# A minibinder for a Bacteroidota FMN reductase-like protein, edit by edit

The surface this binder covers combines exposed loops, a short strand and neighbouring helices, with nonpolar patches set among charged side chains. It belongs to an NADPH-dependent FMN reductase-like domain-containing protein from Bacteroidota, and the 86-residue minibinder lays two helices across it.

Target sequence, possibly one domain of the full protein: MSEIYTIVSGTNRPGSNTEKVARHYQQVLKSKNITPNFISLEGWKYVDKTPEFVQLESDMLVPATKFIFICPEYNGSIPGVLKLMFDISDYKKVWWGKKALLTGVATGRGGNLRGLEHLTSILHYLRVVVHPNKLPISLVHNLMHGSGDFHDAGTVKAIEMQVEEFIQF

Starting binder: MLTKEERRAIREREEQDQLAYMAFIAQQVAEILQMAKATGSGKDRKLYVKSAEVLAERLANAMKALRKEIEEALADDGGDGSRYSS

Structure prediction before any mutation:
């Protein structure tokens, strides 16, 4: 069975470290001959199932077999726009039986532990199988160049192994 | 300007945050090793053990960095175990 990957950059803030990390995951998958769909929630304004959302859902959510969520922790949880995406989606068509990989992004030392926990709980309710290797990336601003390229070899290696595990999951 | 006591309180909070982060990584290592134990595929087992090794190295580096910060803080405080007096 052919696997279809969709990466979700789970913040609406422009120029985010979250999106830079999500782009790195995109490049890691491409280096393994996998071209993923990429959804950025940057500038997301929708609270309802608009025609634009229906098209995105049909093109990138429904056909996906595996999701990679990259998200920050906002106020002890996931960003509200990411929760809205879950809330307006057709959950049987989009989420049931799918697999997900989670990476938390944080500028603080605590590393997005609550956000990862909350996202896991949401996905389990939606009958998504969450890969056990949930990676919190703390102090992310110290690990990347301004361009978004990682300079920290340990982080690059951890992400690469996480992705390789998920490909086999 | 922060007092000495206030600086210690901030440092202790940051240390607790870093310890929680490291404990989370340690749990991920354990979960990956459980995957390695459960799989019947030697190829997958090799991958899981290597992945656990990578995370364990990340954990060890974080532990070394925190230990150095604690040593530096002790040296700044006089180096005589002043943590007991605070």
């Amino acid at each position: 069975m052919s696997e279809i990957y969709t990466i979700v950059s789970g913040t609406n803030r422009p120029g985010s470290n979250t999106e830079k990390v999500a782009r790195h995951y995109q490049q890691v998958l491409k280096s393994k001959n996998i071209t993923p769909n990429f959804i950025s929630l940057e500038g997301w304004k929708y609270v309802d199932k608009t025609p634009e959302f229906v098209q995105l859902e049909s093109d990138m959510l429904v056909p996906a077999t595996k999701f990679i969520f990259i998200c920050p922790e906002y106020n002890g949880s996931i960003p509200g726009v990411l929760k809205l995406m879950f809330d307006i989606s057709d959950y049987k068509k989009v989420w049931w039986g799918k697999k997900a990989l989670l990476t938390g992004v944080a500028t603080g030392r605590g590393g997005n532990l609550r956000g990862l926990e909350h996202l896991t709980s949401i996905l389990h309710y939606l009958r998504v199988v969450v890969h056990p290797n949930k990676l919190p990336i703390s102090l992310v601003h110290n690990l990347m160049h301004g361009s978004g390229d990682f300079h920290d070899a340990g982080t690059v290696k951890a992400i690469e192994m996480q992705v390789e595990e998920f490909i086999q999951f | 300007m922060l007092t000495k006591e206030e600086r210690r309180a901030i440092r202790e909070r940051e240390e607790q945050d870093q310890l929680a982060y490291m404990a989370f990584i340690a749990q991920q290592v354990a979960e990956i090793l459980q995957m390695a134990k459960a799989t019947g595929s030697g190829k997958d087992r090799k991958l899981y053990v290597k992945s656990a090794e990578v995370l364990a190295e990340r954990l060890a580096n974080a532990m070394k960095a925190l230990r150095k910060e604690i040593e530096e803080a002790l040296a700044d405080d006089g180096g005589d175990g002043s943590r007991y007096s605070s």

All structures and binding effects here are computed, not measured, so they may be mistaken.

Residues numbered above 100 belong to the target, and all others named here belong to the binder. Binder helix 1 runs from target Arg109 past Pro136 to the loop around Pro132, while helix 2 follows the target helix spanning Gly154 to Gln168. Each round is compared with the working design, meaning the best variant so far.

## Between the binder helices and the Met161 helix

Round 1 makes I32V on helix 1, and the modelled interface improves. Ile32 rests against target Asn133, and the smaller valine keeps that contact while also meeting Glu165. Nearby, Gln28 moves its hydrogen bond from the backbone of Pro132 to that of Lys134, and Leu47 loses touch with Glu165 and Gln168. Trimming the side chain may let the helices settle a little differently. I32V enters the working design.

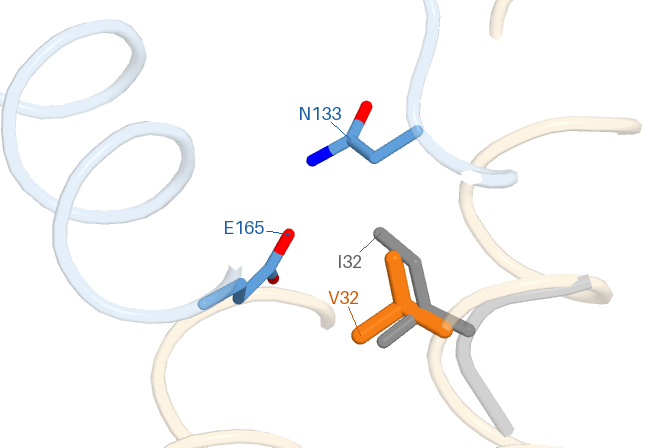
I32V beside target Asn133 and Glu165, with the old side chain in gray, the new one in orange and target residues in blue. Only one of the repeated predictions is pictured each time, with dashes for its possible hydrogen bonds; only those that persist from model to model count as bonds in the text.

Round 2 tries L47S on helix 2, which is predicted to diminish binding sharply. Leu47 lies against target Glu164, whereas serine only grazes Met161. Glutamate has a nonpolar stem beneath its charged tip, and serine is probably too short and polar to cover it. Leu47 stays.

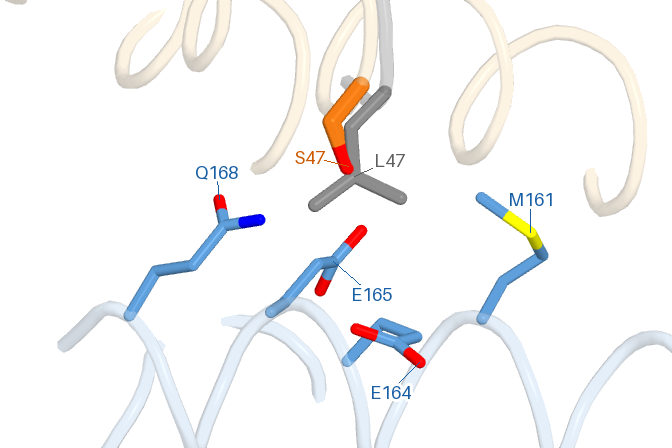
L47S with target Met161, Glu164, Glu165 and Gln168.

With V54A in round 3, the binder is predicted to bind far more weakly. Val54 nestles among Lys157, Ala158 and Met161 on the target helix. The alanine variant cannot be placed reliably, so its contacts are unknown, but losing valine's branches plausibly leaves a gap between the helices. The edit is dropped.

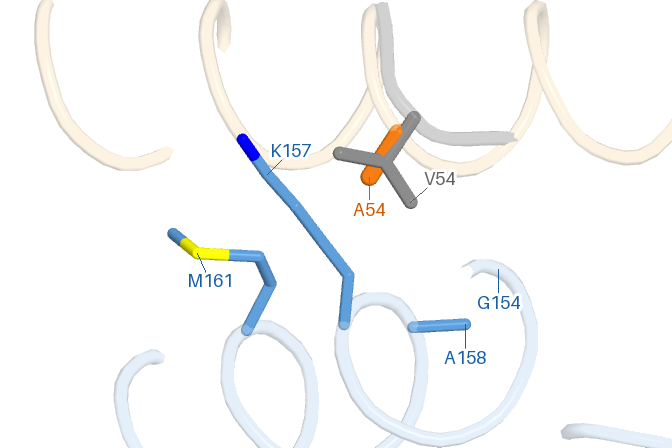
V54A with target Gly154, Lys157, Ala158 and Met161.

Round 4 brings S51Y, and the modelled interface deteriorates severely. Ser51, a turn from Val54, sits against target Met161 and Glu165 and hydrogen bonds to the latter. The tyrosine variant yields no dependable binding arrangement. Tyrosine also has a hydroxyl, but carries it beyond a ring that probably cannot fit here. Ser51 is retained.

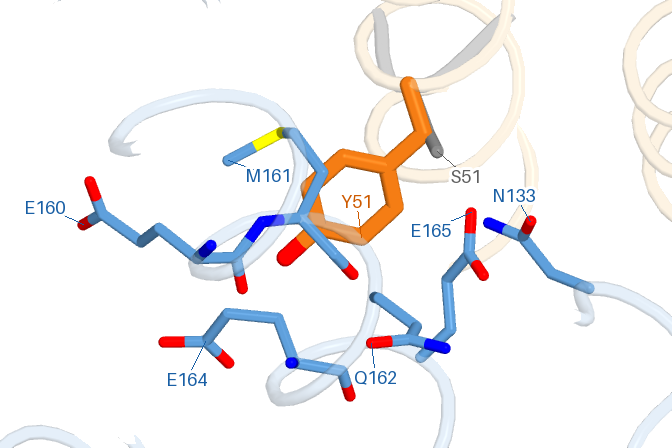
S51Y laid onto the earlier design's pose, near target Asn133, Met161, Glu164 and Glu165.

Round 5 tests S51D at the same site, and predicted binding is again much weaker. The model cannot settle on a placement for this variant either. Aspartate is far smaller than tyrosine, but would put a negative charge beside target Glu165 in place of a hydrogen bond donor. Together, these results suggest a need for a compact, neutral donor, and serine remains.

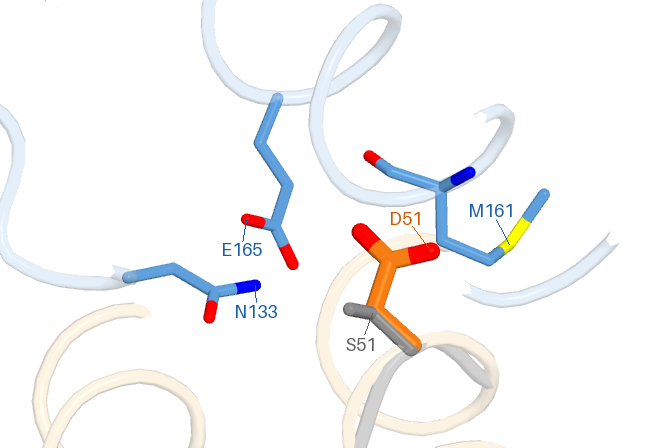
S51D laid onto the earlier design's pose, near target Asn133, Met161 and Glu165.

## Charged residues around the rim

Round 6 reverses a charge on helix 1 with E31R, leaving predicted binding essentially unchanged. Both side chains lean on target Pro132, presumably through their methylene stems. Arginine also brings its positive charge near Lys134, with no evident net cost. The working design keeps Glu31.

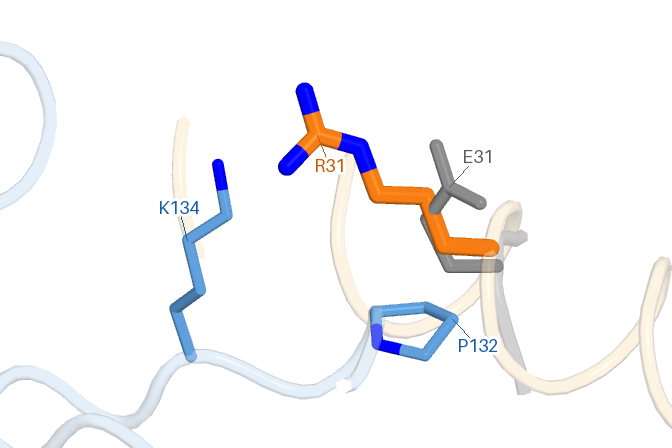
E31R with target Pro132 and Lys134.

Round 7 edits both helices with D17V/K50Y and is predicted to diminish binding. Asp17 only brushes target Arg109 and Gly110, while valine makes fuller contact with Arg109. Lys50 lies on Met161 despite the nearby positive charge of Lys157, but tyrosine finds no lasting partner. Losing the Met161 contact may matter, although the binder also changes pose and neither edit is tested alone. Both are left behind.

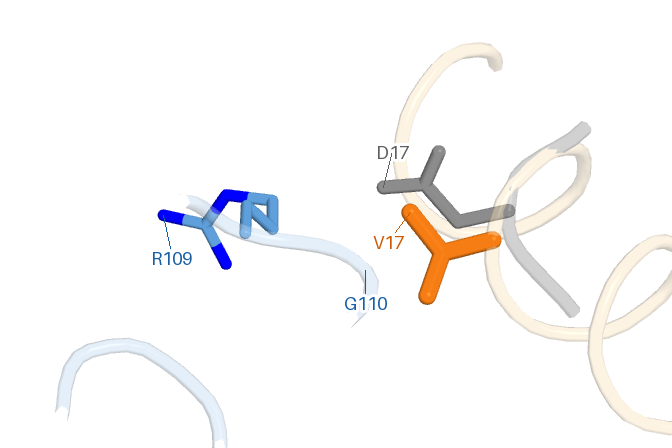
D17V near target Arg109 and Gly110, with the old binder laid onto the new pose.

In round 8, R58L on helix 2 is predicted to boost binding. Arg58 hydrogen bonds to target Thr155, whereas leucine settles against Gly154. Having no side chain, glycine leaves a shallow patch on a helix, which leucine may cover without the cost of partly burying a charge. The gain comes even though Tyr21 loses its hydrogen bond to the Pro136 backbone. R58L joins I32V in the working design.

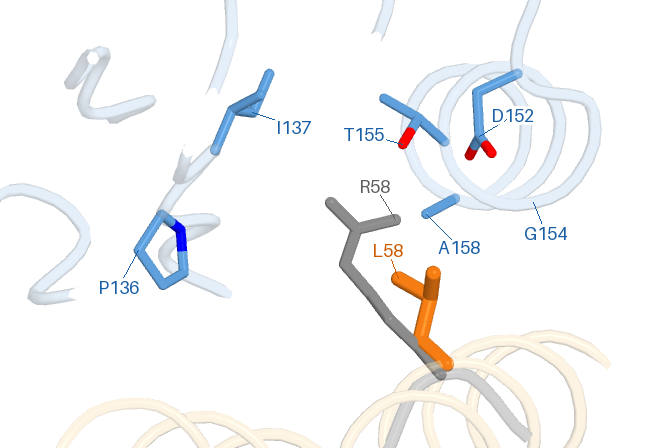
R58L with target residues including Asp152, Gly154, Thr155 and Ala158.

## The Pro136 strand and its neighbouring leucines

Round 9 applies D17Q/F24Q to helix 1, and the modelled interface deteriorates greatly. Position 17 touches target Arg109 before and after. Phe24 spreads across Leu113, Leu116, Lys134 and Pro136, but glutamine reaches only Leu113 and Pro136. A new contact between Leu47 and Glu165 does not compensate. A polar amide on this largely nonpolar patch is the likelier cause, though the pairing leaves that unproven. Neither edit is kept.

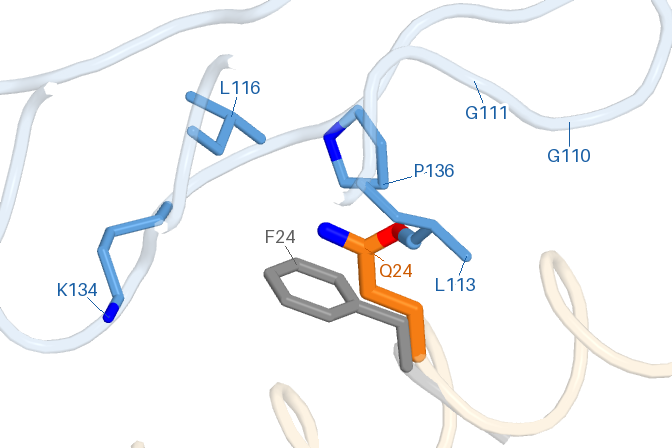
F24Q with target residues including Leu113, Leu116, Lys134 and Pro136.

The round 10 variant, F24E/L47D, is predicted to bind much more weakly. Its position on the target is too uncertain to read contacts from. In the previous arrangement, Glu24 would bring a charge to the leucines that Phe24 covers, and Asp47 would face the like charge of Glu164. Either could be costly, and both are discarded.

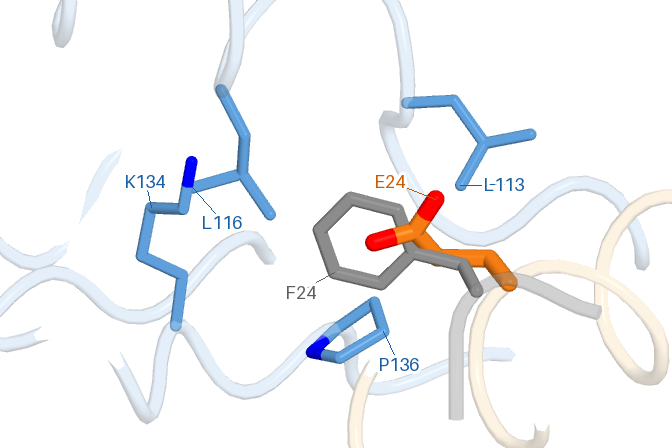
F24E with target Leu113, Leu116, Lys134 and Pro136.

Round 11 introduces Q28W, which is predicted to diminish binding steeply. Gln28, a turn beyond Phe24, lies along target Lys134 and hydrogen bonds to its backbone. No trustworthy complex emerges with tryptophan, whose rigid rings probably crowd the site and cannot reproduce that bond. Gln28 stays.

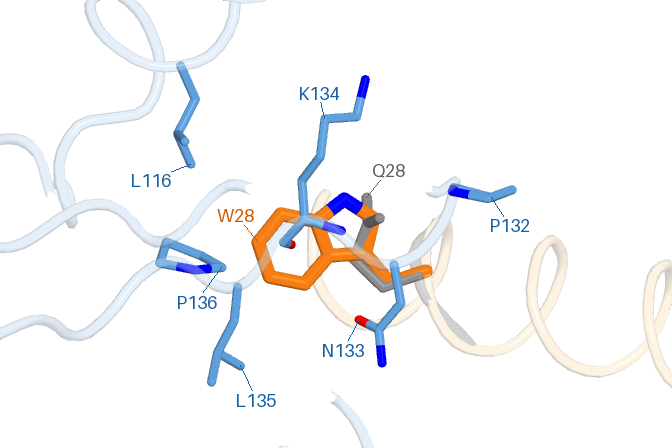
Q28W laid onto the earlier design's pose, near target Leu116 and the stretch from Pro132 to Pro136.

Round 12 makes F24V alone, and the modelled interface deteriorates. Like glutamine, valine holds target Leu113 and Pro136 but gives up Leu116 and Lys134, while Leu47 again picks up Glu165. Being nonpolar is apparently insufficient without the reach of the ring. The loss is milder than in the variants with a polar residue here, though each of those carries another edit. Phe24 is retained.

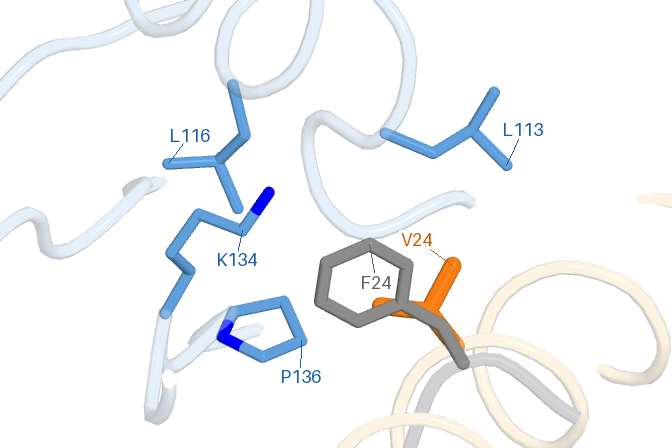
F24V with target Leu113, Leu116, Lys134 and Pro136.

For I25W/E31Y in round 13, the prediction is far weaker binding. Trp25 adds target Leu135 to the Pro136 contact that isoleucine makes, and Tyr31 stays on Pro132. Elsewhere, Tyr21 gains hydrogen bonds to Ser138 and the Pro136 backbone, Gln18 takes over from Asp17 against Arg109, and Gln28 no longer nestles against Lys134. These contacts do not explain so large a loss, and the edits' effects cannot be separated. The working design is unchanged.

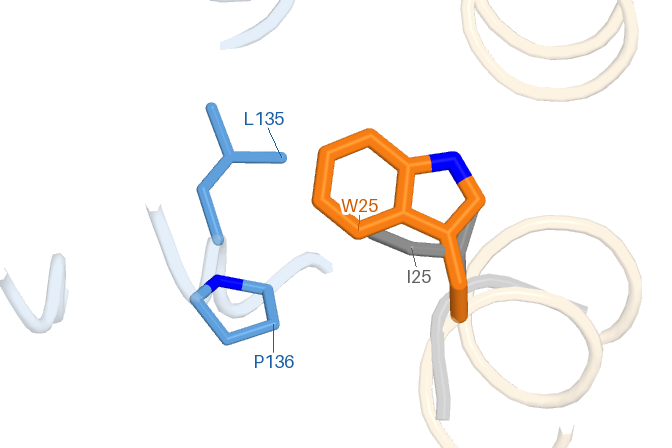
I25W with target Leu135 and Pro136.

## The edges at Gln168, Gly154 and Arg109

Round 14 places D44A near the start of helix 2, and the modelled interface holds about level. Asp44 only skims target Gln168, and alanine has no consistent contact, so the acid seems to contribute little. The edit is not carried forward.

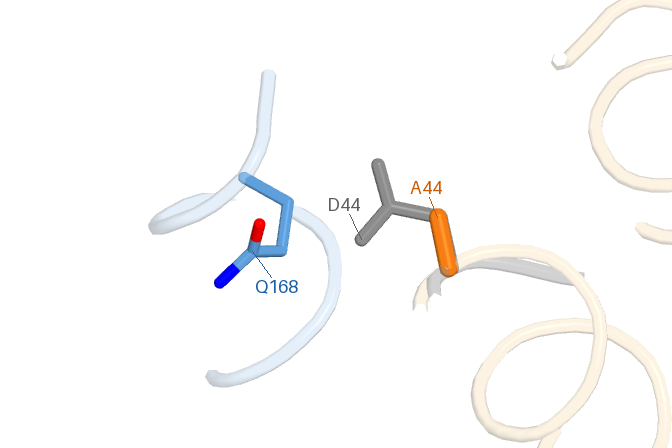
D44A with target Gln168.

With L58H in round 15, the binder is predicted to bind more weakly. Histidine gives up leucine's contact with target Gly154 and finds no stable substitute, although Tyr21 regains its bond to the Pro136 backbone. Taken with round 8, this suggests that nonpolar cover of Gly154 is worth more than that bond. Leu58 remains.

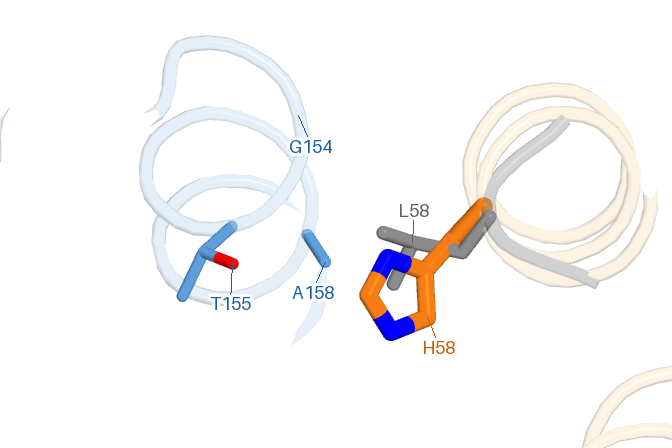
L58H with target Gly154, Thr155 and Ala158.

Round 16 combines Q18S/D44K, and the binder is predicted to bind more tightly. On helix 1, Gln18 hardly reaches target Arg109, whereas serine hydrogen bonds to it, and Glu14 gains a salt bridge to the same arginine. At the other end of the interface, Lys44 replaces aspartate's glancing contact with a hydrogen bond to the Gln168 backbone. Lysine can donate to a backbone carbonyl, which the side chains of aspartate and alanine cannot. Either edit or both may supply the gain, and both are adopted.

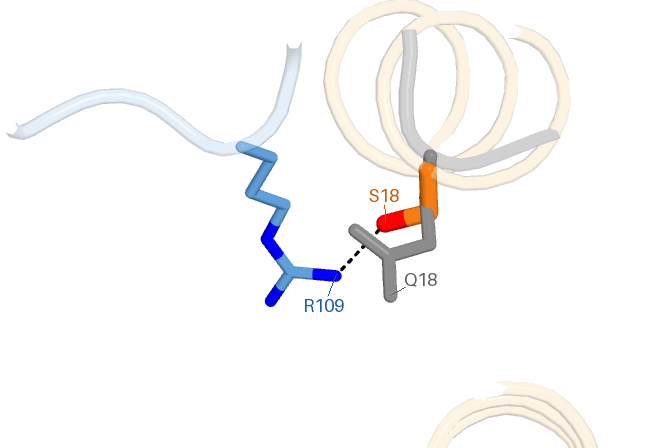
Q18S with target Arg109.

## The interface as a whole

The best design of the series carries Q18S/I32V/D44K/R58L. Its interface is modelled with confidence, and it is predicted to bind far more tightly than the starting binder.

Its sequence: MLTKEERRAIREREEQDSLAYMAFIAQQVAEVLQMAKATGSGKKRKLYVKSAEVLAELLANAMKALRKEIEEALADDGGDGSRYSS

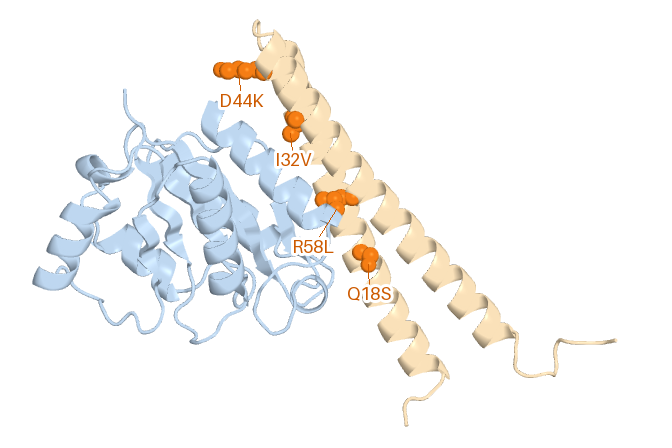
The whole final complex, with the target in pale blue, the binder in pale orange and the side chains that differ from the start as orange spheres.

On helix 1, the predictions favor a broad nonpolar ring at position 24 to span the target's Leu113, Leu116, Lys134 and Pro136. Beside it they prefer a slender glutamine at 28 that bonds to the target backbone, and valine over isoleucine at 32. On helix 2, they favor aliphatic side chains along the target helix: Leu47 against Glu164, Val54 among Lys157, Ala158 and Met161, and Leu58 over Gly154. Between these, a small neutral donor at 51 suits Glu165.

At the edges, the predictions favor Ser18 and Lys44 as a pair, bonding to Arg109 and the Gln168 backbone, with Glu14 and Glu69 forming salt bridges to Arg109. Position 31 tolerates either charge. They argue against shrinking the side chains at 24, 47 or 54, making 24, 47 or 58 polar, placing an acid at 51, or forcing large rings into 28 and 51.